The binder covers a patch of strands and loops on the bacterial translation initiation factor IF-1, where leucines, a proline and aromatic rings lie among lysines and glutamines. It is a 94-residue minibinder that meets this surface mainly through two helices.

Target sequence: MAIVKNSNKSLDPKKTFKVRGTIIETMPGTKFKIGIKLQEQEHEITGYISGKMRMHYIKLQVGDEVEVEMTPYDLKKGRIIYRY

Starting binder: GEELVEEMIEAMVDVLEEVVENPGDGKKEELAGAALYDLFKMSNLSPDKFAELFAKKVKEEYADKIAKLLVKYANIEKDEEFEKFVKKVKKLLQ

Computed backbone of the complex, before any changes:
């Protein structure tokens, strides 16, 4: 199995940040509408479950508290990496 | 609270500095600009306060390039409050 090496060293691993959110709604394709609070304001993002959580058969329900990993390139979606 | 927004600003500045150093085909510049504008609106901070947190993270060696990039973003978004942010940053980076 071949691993494609990333030859662009100037783009070293992206900075990410983590936010806590609540599952508001399930969506097709194992995606979720997630409510996050930033500076006491509510915002909605689209979350997708991490491969690790999927491999462990983690099921998310409306009301679950989750940790979402996001990048500075797109603040409208993120990867769900943990369920509290 | 404000710590999360400050962390997001720091990550955003790091990305923008990387973009001005390695412009590539411009796709990352465009995505970062849209994301910066989204962060500005989501932050619930005044333009001046957002600018202070932003400018504090900008390294001196990138100041001129970042200022020029922010002017470009302001011309794209055409948002009066974002323009105030950009003008304040430019002043702080001088």
């Amino acid at each position: 199995m071949a691993i494609v090496k990333n030859s662009n060293k100037s783009l070293d691993p992206k900075k990410t940040f983590k936010v806590r959110g609540t599952i508001i709604e399930t969506m097709p394709g194992t995606k979720f509408k997630i409510g996050i609070k930033l500076q006491e304001q509510e915002h909605e993002i689209t979350g997708y479950i991490s491969g690790k959580m999927r491999m462990h058969y983690i099921k998310l329900q409306v009301g679950d508290e989750v940790e979402v990993e996001m990048t500075p390139y797109d603040l409208k979606k993120g990867r769900i990496i943990y369920r509290y | 609270g404000e710590e999360l927004v400050e962390e997001m600003i720091e990550a955003m500045v790091d990305v923008l500095e990387e973009v001005v150093e390695n412009p590539g085909d411009g796709k990352k510049e465009e995505l970062a600009g849209a994301a910066l504008y989204d962060l500005f609106k989501m932050s619930n901070l005044s333009p001046d306060k957002f600018a202070e947190l932003f400018a504090k993270k900008v390294k001196e060696e990138y100041a001129d390039k970042i200022a020029k990039l922010l002017v470009k973003y302001a011309n794209i978004e055409k948002d009066e409050e974002f323009e105030k942010f950009v003008k304040k940053v430019k002043k702080l980076l001088q």

All structures and outcomes here are computed, and none has been confirmed by experiment. Each variant makes substitutions in the incumbent, the best binder so far, and is judged against it.

## M12Y

Problem: Is predicted binding preserved, improved or reduced following M12Y?

Solution: Reduced. In helix 1, M12 rests against target P72. Tyrosine keeps that contact, hydrogen-bonds to the proline's backbone and reaches target L75, so the contacts do not explain the decline.

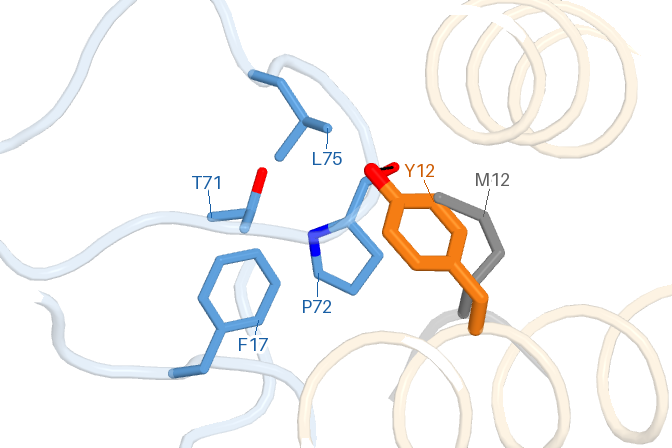
M12Y, with the old side chain gray, the new one orange, and target F17, T71, P72 and L75 blue. Dashes in these pictures mark polar contacts in a single prediction; the text counts only contacts that most of the models share.

## M8L and N44D

Problem: What is the computed effect of M8L with N44D?

Solution: Negative. M8 in helix 1 lies against target F17 and L38, and the binder's loop residue N44 meets target Q41. The variant cannot be placed reliably, leaving open whether leucine's branching or aspartate's charge is responsible.

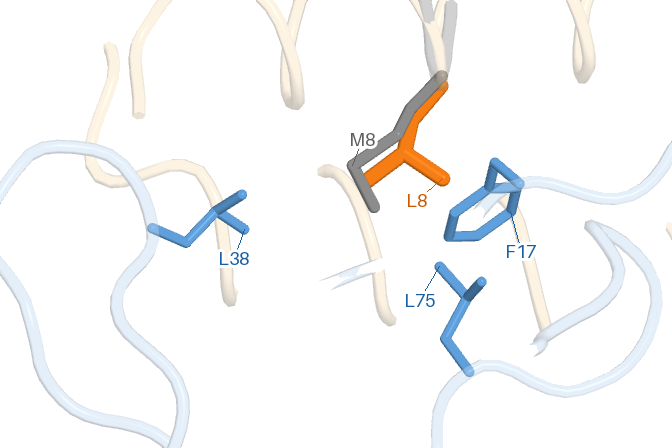
M8L beside target F17, L38 and L75.

## K28R and M42L

Problem: How do K28R and M42L rate for predicted binding?

Solution: Harmful, most likely. In helix 2, K28 leans on target Y73, while M42 spans target L38, H43 and L75. Leucine may lack methionine's flexible reach, but the new arrangement is uncertain and arginine could also contribute.

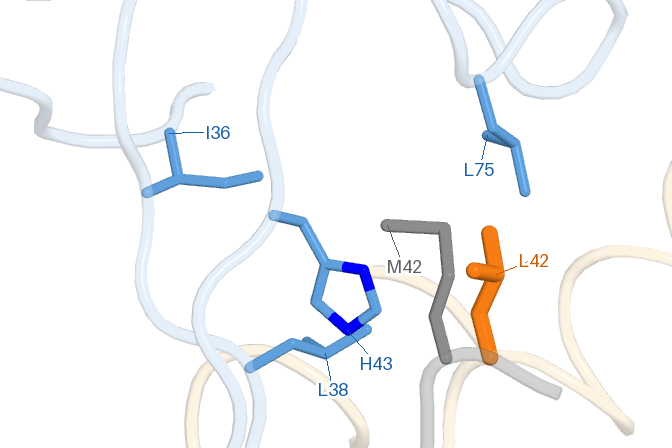
M42L among target I36, L38, H43 and L75.

## N22T and S43E

Problem: Are N22T and S43E likely to harm modelled binding?

Solution: Yes, likely harmful. Binder loop position 22 has no lasting target contact either way. S43 in helix 2 grazes target L38 and Q39, whereas glutamate grazes only the latter. Binder E2 also loses its backbone hydrogen bond to target Q39.

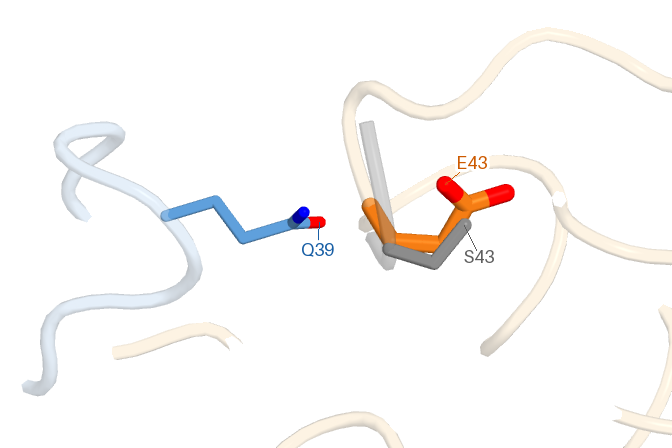
S43E near target Q39.

## G1S and V5L

Problem: Do G1S and V5L preserve, improve or reduce predicted binding?

Solution: They improve it, and both are carried forward. At the binder's tip, serine brushes target K37 and L38 in addition to Q39. In helix 1, leucine keeps valine's contacts with target L38 and Q39, perhaps filling that space more fully.

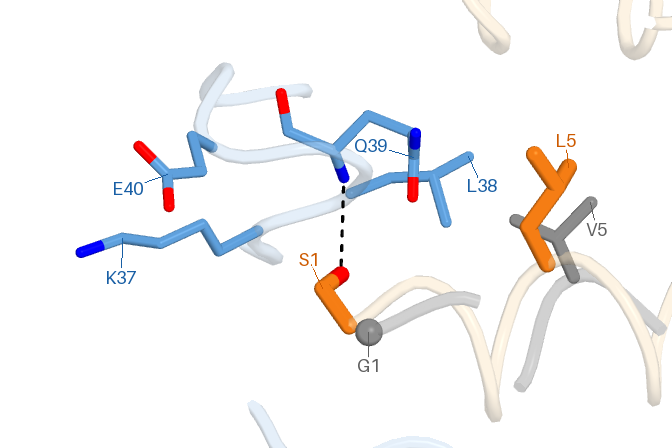
V5L and G1S along target K37, L38, Q39 and E40.

## V15F and M42F

Problem: What effect on binding is expected from V15F with M42F?

Solution: Strongly negative. V15 in helix 1 sits against target K15, P72 and Y73, and binder M42 against target L38, H43 and L75. The variant has no dependable placement. Either rigid ring could crowd an already filled site.

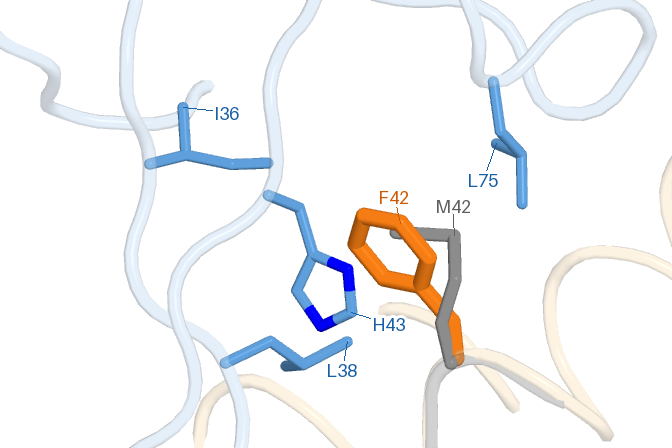
M42F overlaid on the incumbent's pose, with target I36, L38, H43 and L75.

## A35L and N44T

Problem: How do the predictions rate A35L with N44T?

Solution: Very harmful, most likely. A35 in helix 2 touches target Y73, and binder N44 touches target Q41. The new contacts are unresolved. Leucine may be too large for alanine's space, though threonine's part is unknown.

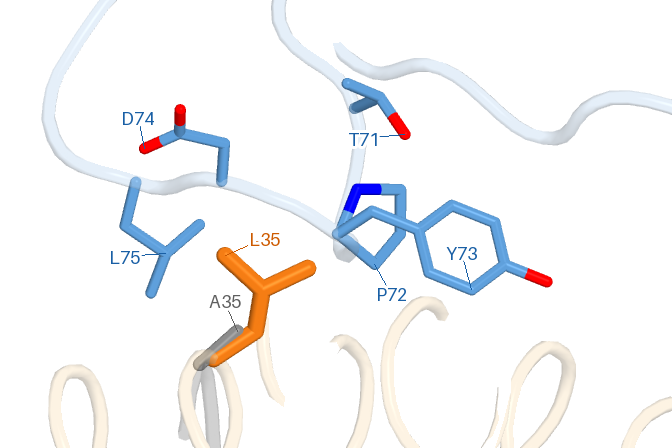
A35L overlaid on the incumbent's pose, beside target T71 through L75.

## A11I and L31A

Problem: Are A11I and L31A expected to harm binding?

Solution: No, likely beneficial, and both join the incumbent. A11 in helix 1 only skims target F17 and P72, while isoleucine settles against both and against target K15. Position 31 in helix 2 contacts target Y73 before and after. Burying more nonpolar surface at position 11 plausibly helps, although neither substitution is tested alone.

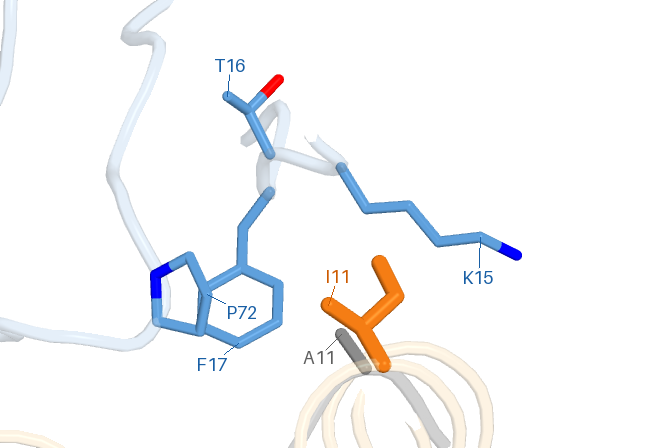
A11I facing target K15, T16, F17 and P72.

## V15A

Problem: Is computed binding preserved, improved or reduced following V15A?

Solution: Improved, and the substitution is kept. Alanine touches target P72 and Y73 just as valine does, so the contacts offer no clear reason. A smaller side chain may let helix 1 sit more comfortably against this loop.

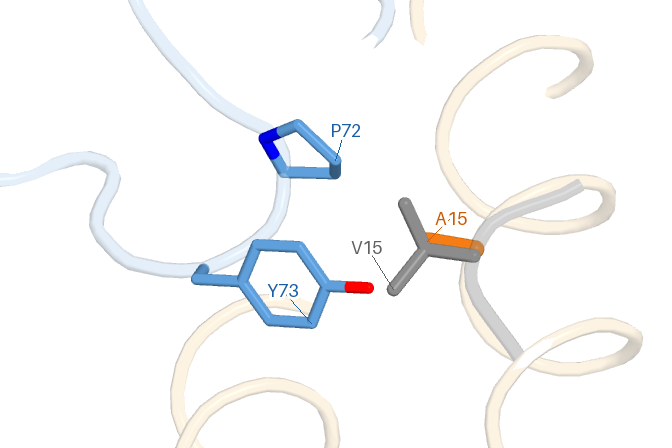
V15A next to target P72 and Y73.

## L4A and L5A

Problem: What is the predicted effect of L4A with L5A?

Solution: Strongly negative. In helix 1, L4 covers target V19 and L38, and L5 covers target L38 and Q39. The alanines retain only a faint touch from position 5 to target Q39, and binder M42 loses target L75. The leucines appear to form a hydrophobic anchor that methyl groups cannot replace.

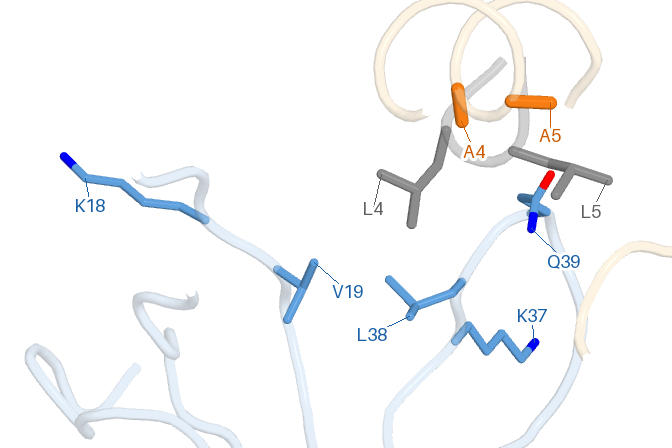
L4A and L5A opposite target K18, V19, K37, L38 and Q39.

## M12H

Problem: How does M12H rate for modelled binding?

Solution: Neutral, most likely, so methionine stays. Histidine keeps the contact with target P72 and adds target F17 and L75. As with tyrosine here, reaching more of the target brings no predicted advantage.

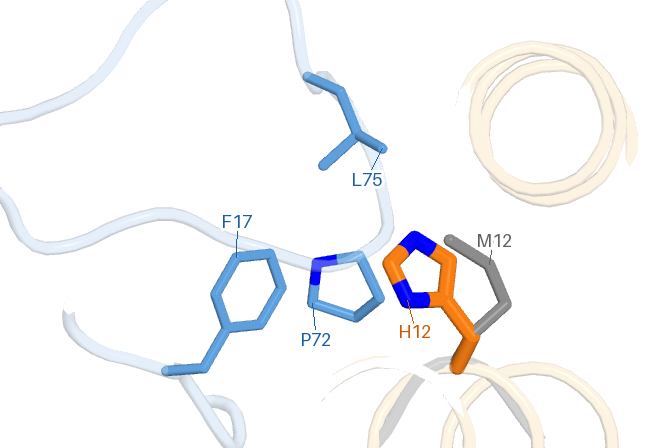
M12H with target F17, P72 and L75.

## L5M and A35L

Problem: Are L5M and A35L likely to harm predicted binding?

Solution: Yes, likely very harmful. Binder L5 rests on target L38 and Q39, and binder A35 on target Y73, but their replacements cannot be located with confidence. A second large drop involving A35L suggests crowding there, without isolating it.

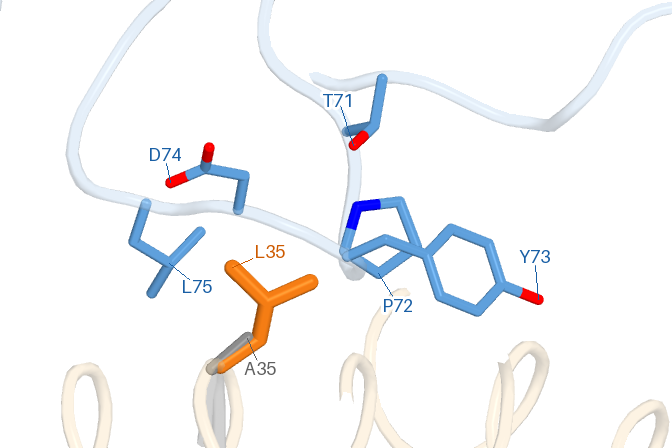
A35L superimposed on the incumbent's pose, with target T71 through L75.

## D38Q and M42H

Problem: Is expected binding preserved, improved or reduced after D38Q and M42H?

Solution: Greatly reduced. D38 in helix 2 touches target L75 and forms a salt bridge with target K76, while uncharged glutamine holds neither. Histidine at position 42 keeps target H43 but gives up target L38 and L75. Binder A35 gains target L75, apparently too little to offset the lost charge pairing and nonpolar contact.

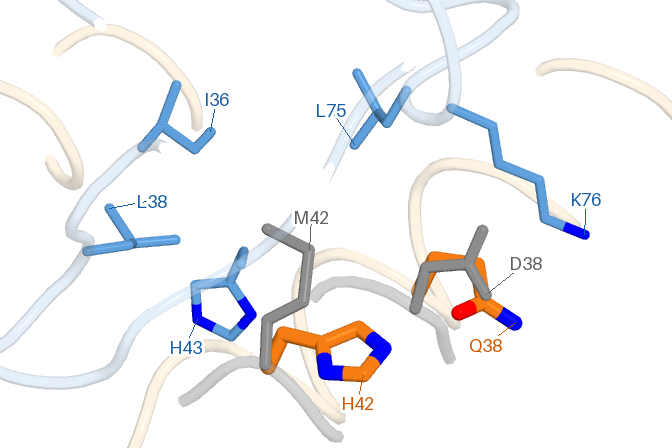
M42H and D38Q with target I36, L38, H43, L75 and K76.

## A31L and S43N

Problem: What is the modelled effect of A31L with S43N?

Solution: Neutral, so neither is kept. Position 31 meets target Y73 at either size, and asparagine only brushes target L38, Q39 and Q41. Hydrogen bonds involving backbone form from binder M42 to target H43 and from binder N44 to target Q39. Losses may cancel these gains: binder E2 gives up its bond to target Q39, and binder M8 leaves target L38.

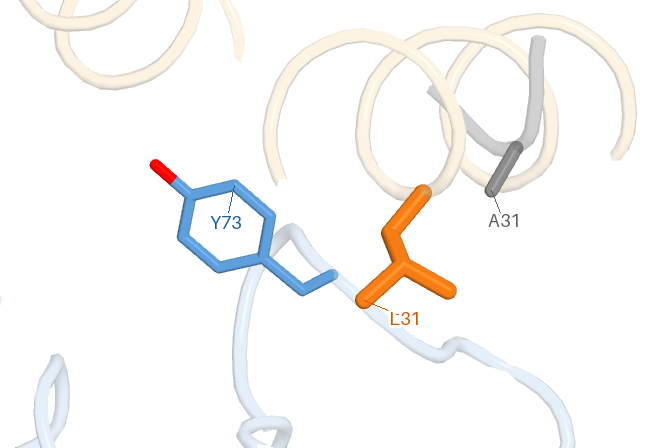
A31L beside target Y73.

## D38Y and S43L

Problem: How do D38Y and S43L rate for computed binding?

Solution: Harmful, most likely. Tyrosine lies against target L75 and K76 but cannot form aspartate's salt bridge, and leucine scarcely reaches target L38 and Q39. Binder M42 gains a backbone hydrogen bond to target H43, but binder E2 loses its own to target Q39, and binder L4 leaves target V19 and L38. The cost may therefore extend beyond the missing charge.

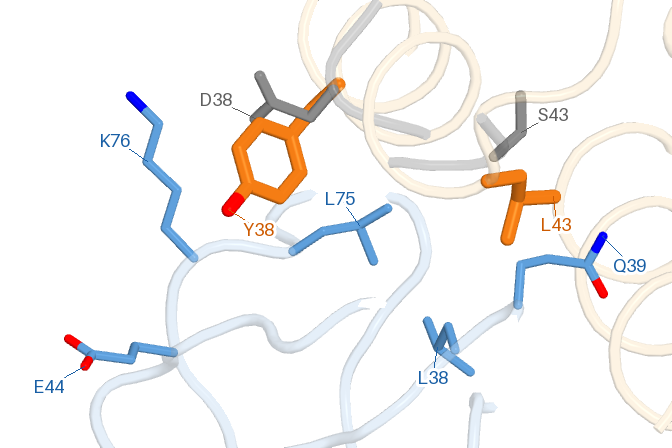
D38Y and S43L with target L38, Q39, E44, L75 and K76.

## L5F

Problem: Is L5F predicted to harm binding?

Solution: Yes, likely harmful. Phenylalanine keeps leucine's contact with target Q39 but loses target L38. Both side chains are hydrophobic, so the flat ring's shape probably suits this spot less well.

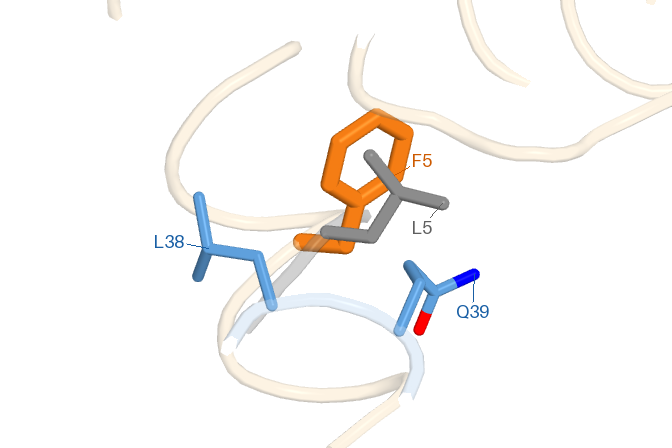
L5F near target L38 and Q39.

## What the predictions favor

The best design carries G1S, V5L, A11I, V15A and L31A. Its interface is confidently modelled, and its predicted binding is far better than that of the starting binder.

Final binder: SEELLEEMIEIMVDALEEVVENPGDGKKEEAAGAALYDLFKMSNLSPDKFAELFAKKVKEEYADKIAKLLVKYANIEKDEEFEKFVKKVKKLLQ

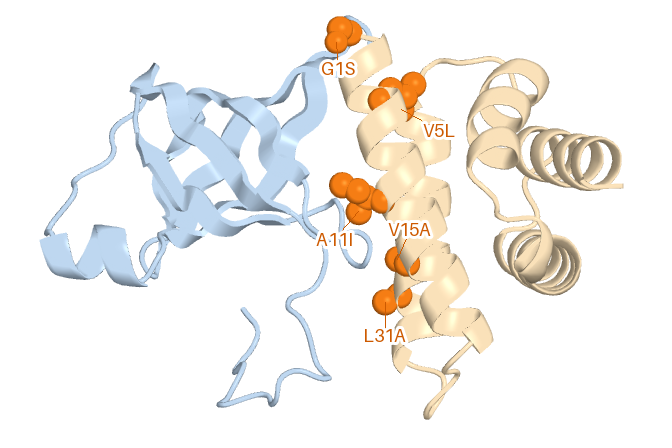
The final complex, with the target pale blue, the binder pale orange and the substituted side chains as orange spheres.

Along the target's strands, the predictions favor medium-sized nonpolar side chains. Binder L4, L5, M8 and I11 together cover target F17, V19 and L38. Trimming both leucines to alanine or placing phenylalanine at position 5 is disfavored.

Around target P72 and Y73, small residues fare well. Alanine beats valine at binder position 15, and both variants with leucine at 35 fall sharply. Position 31 appears to accept alanine or leucine, and position 12 accepts methionine or histidine but does worse with tyrosine.

On helix 2, the predictions favor keeping an acidic D38 opposite target K76, L39 against target L75, and a flexible M42 across target L38, H43 and L75. Every variant replacing binder D38 or M42 does worse, though always with a second substitution. Adding aromatic bulk simply to touch more of the target earns no predicted benefit.